The target was a DUF3574 domain-containing protein from Acetobacter.

Target sequence: MQTRSDICRALTAEPTLTITLMFGLKRPHGVDITPHEWQDFIETTITPRFPSGLSVLPVEGQWQDRVTGKIGQEPSRFVLIAAPASTPHLAQKLTDIRSSYQHRFDQQAVGVTITPSCSAF

Starting minibinder sequence: SDSEEERRLRPKAMIIAAKIITQLASLLKPGDYIRYLLSLERRGGKNYANLKVSIVRKDGETEYYFKTVRLS

Predicted starting complex, target first:
């Protein structure tokens, strides 16, 4: 019988965090966030804080309103980052990214989830 | 109220959806994208999130994944 910790130890795996940031591409006023604006945000704000790499998932989100039954939709991007659990200033890096996006594009929120994992070569 | 309850529960539902979508990310190939539909349902005094996740392939084929998760 093996637990996840036993498997990680057997592989000499390092503790890591899987971080998912969730960015909506609609703006409350004006046109939606353009591909150029999105790419610029990645390059100027996300990549400098996580230079080891990231993945971008194109995601189309839909919500069904429980009362009216109508479906709203928003194009979005999920950014996946695998980072060592020991990453210095991790919480501040994430806060800076989220706050920068919210201010630059007039967004109310940027979602974030963090899942512990382990990684080996 | 239903509006207040939905506002309170939506972040929880989105966290669960994001975890599932992240787990599906390894199945994507260049040109694929994910579409998700999220709805809340109250049943028997309990709240559930219904999630339909579609992997939309570059060639137009679509693979569907359905999950229902209790929120409260």

All structures and binding effects described here were computational predictions, and none was tested experimentally.

The first variant combined E5M and E6R in the binder's first helix with L37Q in its first strand. E5 had formed a salt bridge with target R66, E6 had lain near the like-charged target D65, and L37 had rested against target Q62. Introduced into the starting sequence, the substitutions produced a large predicted loss in binding. M5 made no stable contact, R6 only grazed target R66, and Q37 skimmed target Q62 and Q64. Exchanging acidic residues for neutral and basic ones beside a target arginine may have contributed, as may the poorer strand packing.

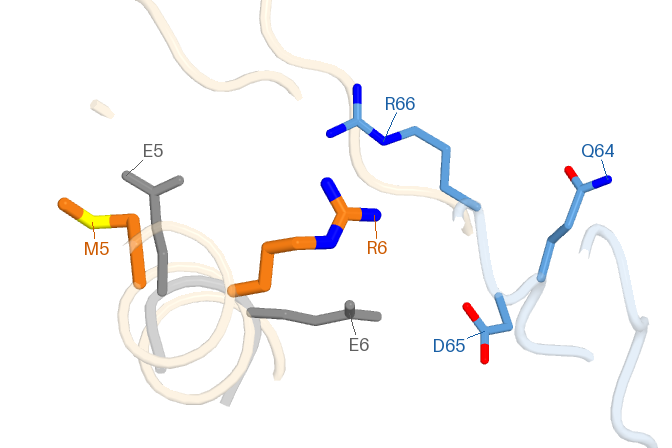
Binder E5M and E6R near target Q64, D65 and R66, with old side chains in gray, new ones in orange and target residues in blue. These views use one predicted model apiece and draw its polar contacts as dashes; some don't hold up in repeat predictions, and the text doesn't count them.

The starting design remained the parent sequence for D32L and R35K. Loop residue D32 had brushed target P58, while strand residue R35 had contacted target Q62 and formed a salt bridge with target E60. The substitutions yielded a binder predicted to be about equivalent to the parent. L32 stayed peripheral, and K35 kept only the Q62 contact, suggesting that the salt bridge was dispensable here.

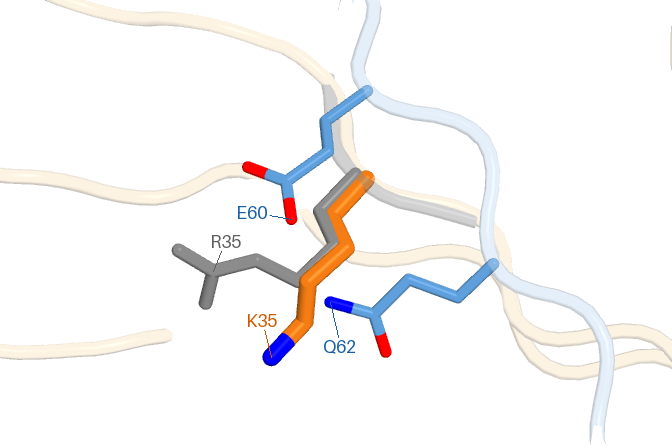
Binder R35K beside target E60 and Q62.

A25M and S39D replaced a helix alanine that lay against target L57 and a strand serine in marginal contact with target Q64. Modelled with the target, this variant was seemingly a much weaker binder. It could not be placed reliably, so its contacts were unknown, although methionine may have been too bulky for position 25.

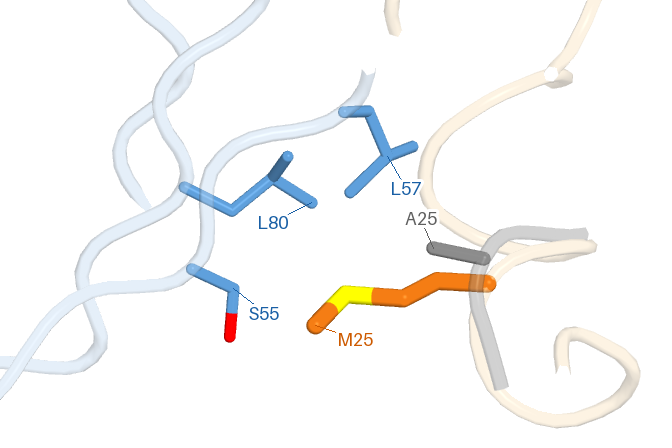
Binder A25M with target S55, L57 and L80.

I21V and L38A shortened two hydrophobic side chains. Helix residue I21 had contacted target F78, and strand residue L38 had leaned on target W63 while forming backbone hydrogen bonds with target Q62 and Q64. With both substitutions in place, the binder was predicted to bind more tightly, and it became the parent sequence. V21 and A38 retained all these interactions. Smaller side chains may have eased the fit, but the contacts did not explain the gain or show which substitution was responsible.

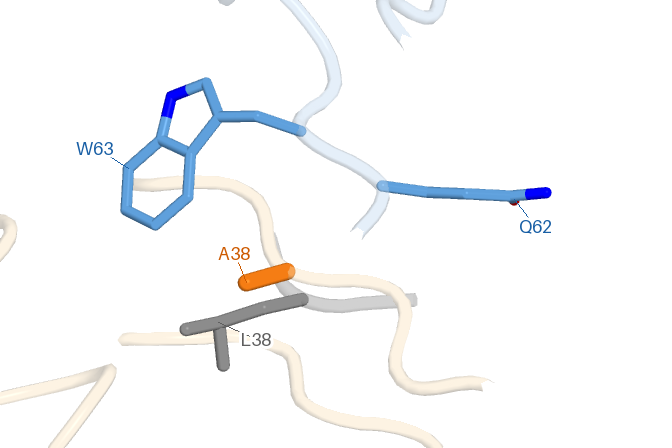
Binder L38A beside target Q62 and W63.

A25L and R35Q altered the helix contact with target L57 and the arginine that engaged target E60 and Q62. In the new parent sequence, they produced a large loss in computed binding. L25 met target L80 instead of L57, binder T22 lost its own contact with L80, and Q35 touched E60 without a salt bridge. The larger leucine plausibly disturbed the seating of the helix.

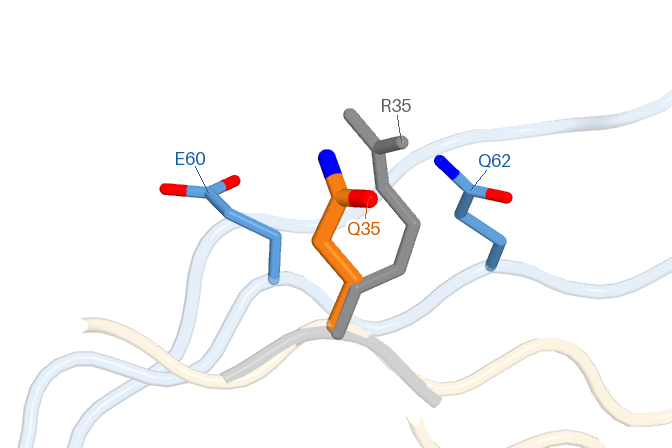
Binder R35Q with target E60 and Q62.

D32A, R35S and A38G were introduced together. D32 had bordered target P58, R35 had paired with target E60, and the A38 methyl group had touched target W63. The combination yielded a far looser binder in the model. S35 hydrogen-bonded to target Q62, and G38 preserved the backbone bonds but lost the W63 contact. Glycine offers no side chain for packing and makes strands more flexible, which may have contributed.

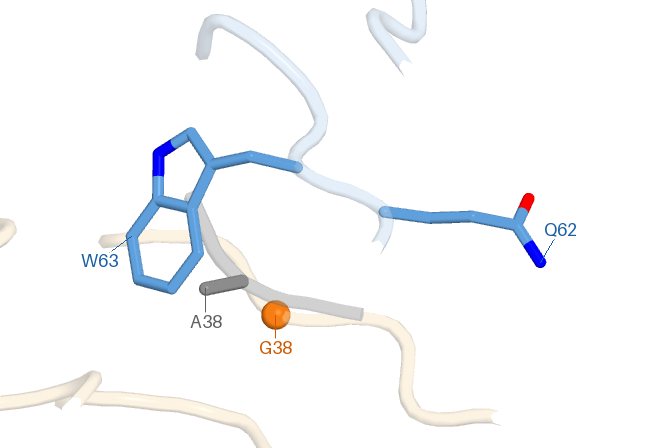
Binder A38G near target Q62 and W63.

V21M, D32S and A38S changed residues adjoining target F78, P58 and W63, respectively. In the modelled complex, the variant appeared to be a much weaker binder than the parent. No dependable binding geometry emerged. Crowding by methionine and the placement of a polar hydroxyl against tryptophan were both possible causes.

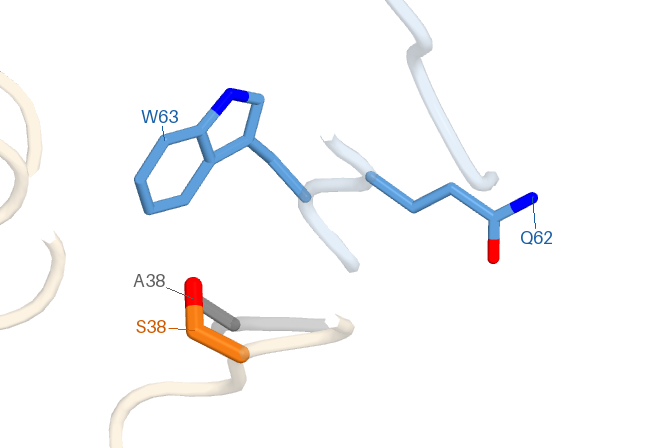
Binder A38S with target Q62 and W63.

R10L and A18K replaced helix residues lying against target W63 and M22, respectively, and Y33L replaced a strand residue covering target P58 and E60. Once these were made, the binder was expected to bind far more loosely. Its position on the target was uncertain. Putting a long, charged lysine against a hydrophobic surface could have been costly, though its effect was not isolated.

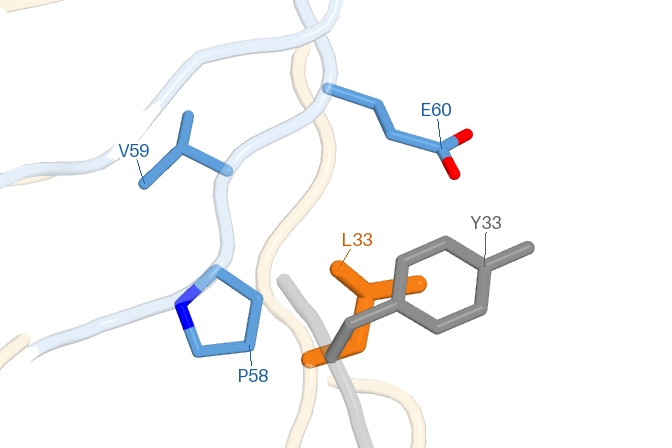
Binder Y33L beside target P58, V59 and E60.

Y33I, I34A and L40K all lay in the first strand. Y33 had contacted target P58 and E60, I34 had made backbone hydrogen bonds with the same residues, and L40 had touched target W63. Introduced into the parent sequence, they caused a large drop in predicted binding. I33 lay against target P58 and V59, A34 kept the backbone bonds, and K40 still reached W63, but binder L37 lost contact with target I71. Strand pairing thus survived, and the loss may have reflected reduced hydrophobic bulk.

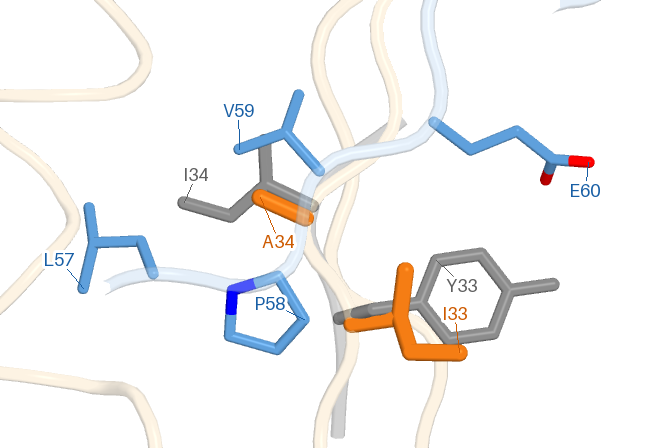
Binder Y33I and I34A along target L57 to E60.

L37M and A38P affected neighbouring strand positions. L37 had packed against target Q62 and I71, and the A38 backbone had bonded to target Q62 and Q64. Applied to the parent, the pair yielded a much looser predicted binder. M37 retained only Q62, while P38 touched target W63 but lost the backbone bonds. Proline has no amide hydrogen to donate and probably interrupted the pairing between the binder and target strands.

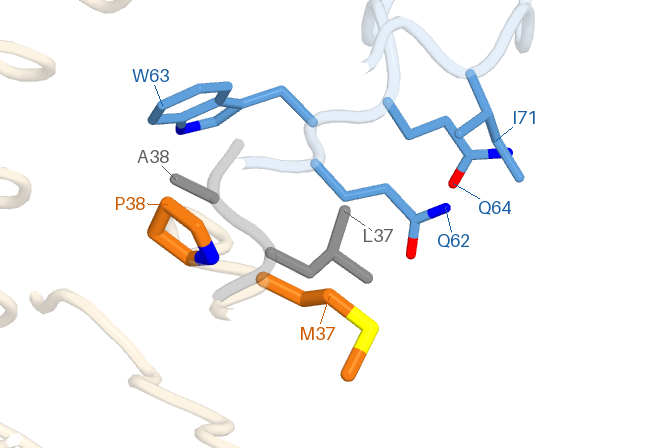
Binder L37M and A38P with target Q62, W63, Q64 and I71.

R35N and Y36L replaced the salt-bridge partner of target E60 and a strand tyrosine that lay over target V59 and G61. The modelled variant seemed a far weaker binder. N35 made only glancing contacts, and L36 kept its backbone bonds to target E60 and Q62 but lost the side-chain packing. An aromatic ring can fill the space above a glycine in an adjacent strand, and leucine may have done this poorly.

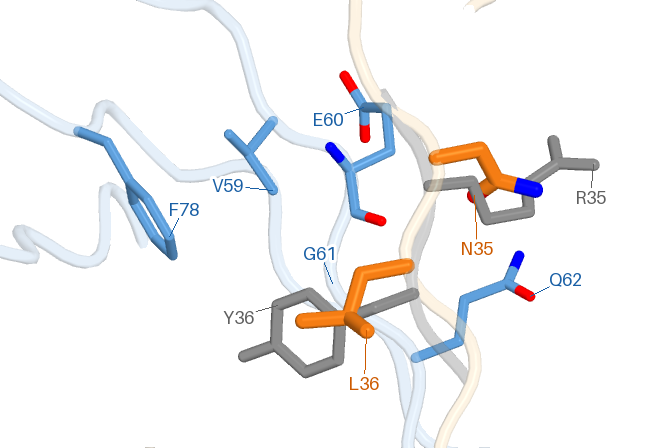
Binder R35N and Y36L near target V59 to Q62 and F78.

Another variant carried E6N, M14A and L37F. In the parent, E6 had hydrogen-bonded to target W63, helix residue M14 had grazed target M22, and L37 had contacted target Q62 and I71. With these substitutions, the binder was predicted to bind about as before. N6 lost the hydrogen bond, A14 remained marginal, and F37 kept the leucine's contacts while also reaching target Q64. Position 37 apparently had room for a ring, although opposing effects could have cancelled.

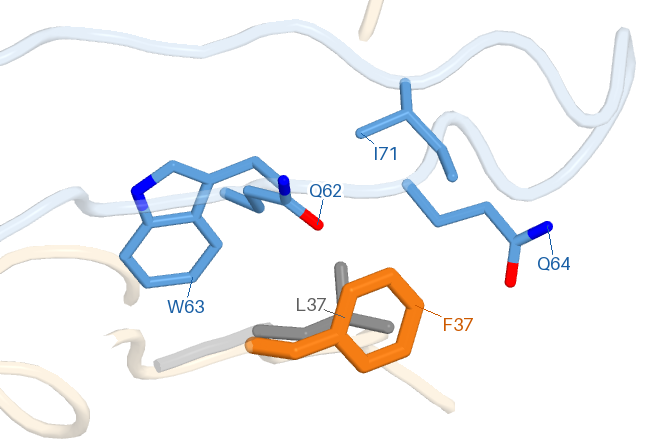
Binder L37F among target Q62, W63, Q64 and I71.

A18L and I34S, made in the same parent, changed a helix residue facing target M22 and a strand residue backbone-bonded to target P58 and E60. They produced a loss in predicted binding. L18 contacted target T20, F78 and T113 in place of M22, binder I15 lost its contact with T113, and S34 kept the backbone bonds. Leucine may have shifted the helix, or serine may have removed useful hydrophobic bulk.

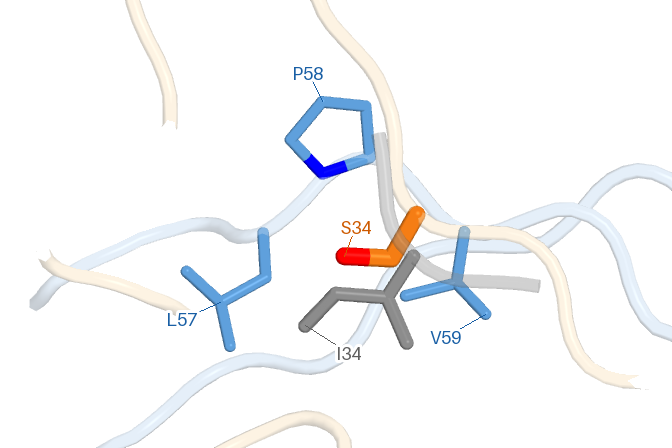
Binder I34S beside target L57, P58 and V59.

I15Y and V21G replaced helix residues resting on target T113 and F78, respectively. Together they yielded a binder computed to be far looser. Y15 still touched T113, whereas G21 lost F78 and only skirted target L57. Glycine probably removed useful packing and may also have destabilised the helix.

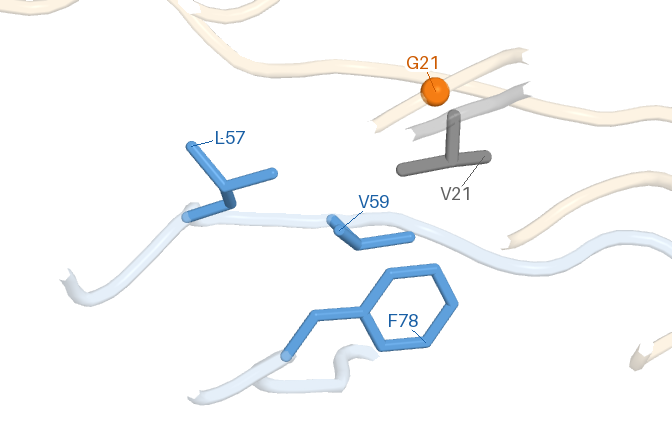
Binder V21G with target L57, V59 and F78.

E6L, A25S and Y36F involved the hydrogen bond to target W63, the helix contact with target L57, and the ring over target V59 and G61, respectively. Modelled in complex, the variant was seemingly a weaker binder. L6 had no persistent contact, S25 still met L57, and F36 kept the tyrosine's interactions and added W63. With the ring packing preserved, the lost hydrogen bond or a polar serine beside leucine might have accounted for the decline.

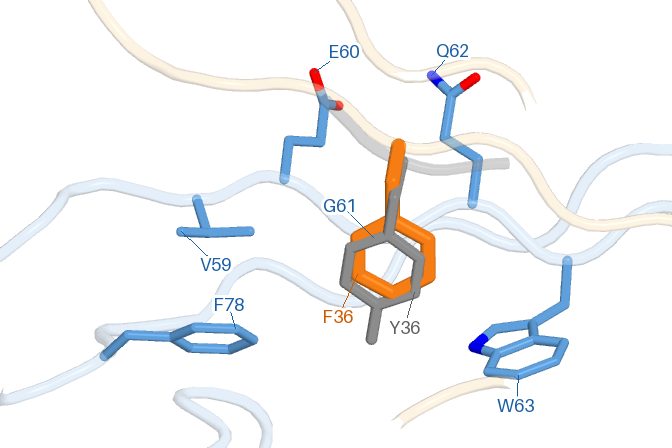
Binder Y36F alongside target V59 to W63 and F78.

I34F and R35N altered the strand where I34 paired with the backbone of target P58 and E60, and where R35 formed its salt bridge to E60. With both present, predicted binding stayed roughly the same, and the parent sequence was retained. F34 kept the backbone bonds and packed against target V59, while N35 hydrogen-bonded to target Q62. This tolerance of R35N pointed to Y36L as the likelier cause of the earlier loss, unless F34 compensated here.

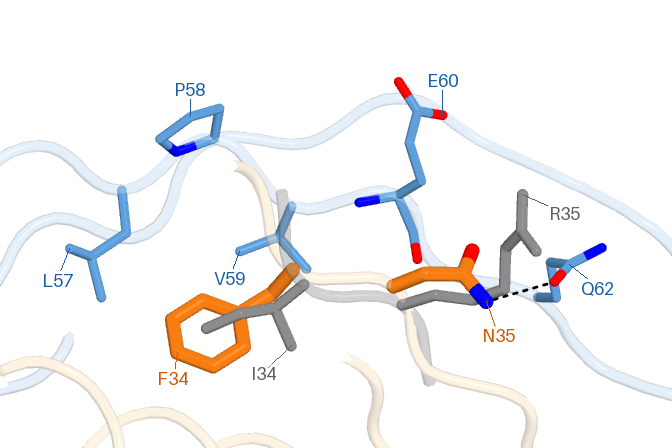
Binder I34F and R35N with target L57 to E60 and Q62.

I16V and A17V in the first helix were combined with L51I in the second strand. None of the original residues had made steady contact with the target. Introduced into the parent sequence, the substitutions produced a predicted gain in binding, and all were carried forward. V17 now reached target F78, while V16 and I51 remained off the interface. Binder L28 also gained contact with target L57, and binder I15 lost target T113. Extra hydrophobic packing around F78 was a plausible explanation, though changes within the binder's fold could also have helped.

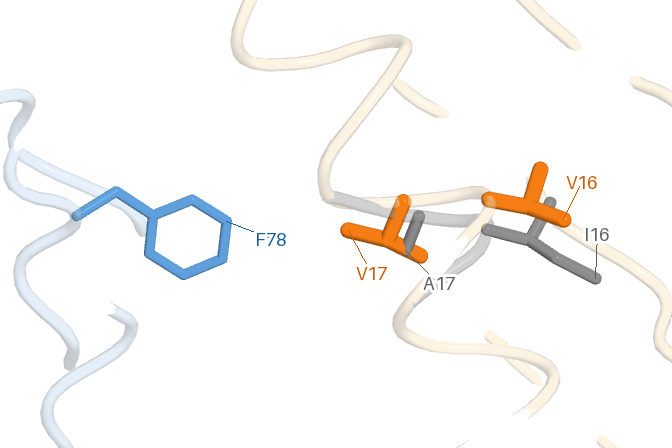
Binder I16V and A17V with target F78.

V17L and A25V enlarged the helix residues contacting target F78 and L57, respectively. Applied to the updated parent, they yielded a looser binder in the model. L17 kept the F78 contact, but V25 only brushed target L57 and L80, and binder L28 lost its contact with L57. Every replacement of A25 had accompanied a predicted loss, suggesting a snug site suited to alanine, although none was tested alone.

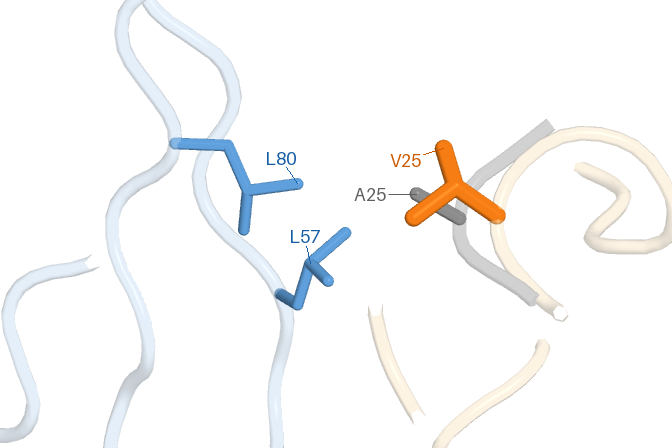
Binder A25V near target L57 and L80.

T22S, R35S and N50H were combined in the same parent. Helix residue T22 had hydrogen-bonded to target T20 and packed against target L80, R35 had engaged target E60 and Q62, and N50 in the second strand had made no stable target contact. The modelled variant appeared to be a much weaker binder. Its placement was too uncertain to assign contacts. Loss of the threonine methyl group beside L80 was one possible cause, but R35S had also featured in an earlier large loss.

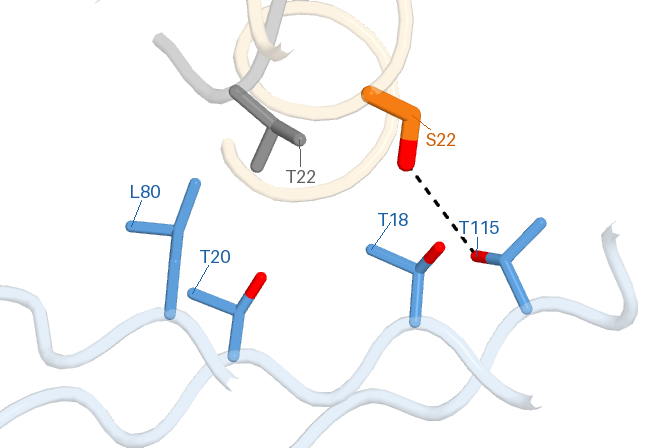
Binder T22S with target T18, T20, L80 and T115.

The best design overall carried I16V, A17V, I21V, L38A and L51I. It was predicted to bind far better than the starting design, and its interface was modelled with confidence.

Final sequence: SDSEEERRLRPKAMIVVAKIVTQLASLLKPGDYIRYLASLERRGGKNYANIKVSIVRKDGETEYYFKTVRLS

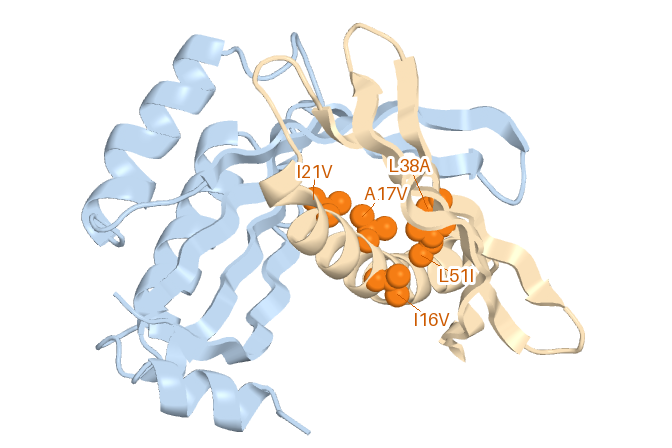
The final complex, with the target in pale blue, the binder in pale orange and side chains that differ from the start as orange spheres.

Taken together, the predictions favoured a binder that paired a strand with target residues P58 to Q64 and laid a helix across the adjoining hydrophobic surface. Because substitutions were always made in groups, preferences at single positions remained inferences. Binder positions 34, 36 and 38 carried the backbone hydrogen bonds. The favoured side chains were a large hydrophobic one at 34, an aromatic ring at 36 over target V59 and G61, and alanine at 38 beside target W63. Leucine or phenylalanine suited position 37, and the best design kept Y33 against target P58, with R10 and L40 against target W63. The salt bridge from binder R35 appeared dispensable in some combinations.

On the helix, the predictions favoured compact side chains: valine at 17 and 21 around target F78, alanine at 18 against target M22, threonine at 22 beside target T20 and L80, and alanine at 25 against target L57. They argued against proline, glycine or serine at 38, small residues at 34, leucine at 36, glycine or methionine at 21, and side chains larger than alanine at 18 or 25. Exchanging the acidic residues near target R66 for a more positive patch also appeared best avoided.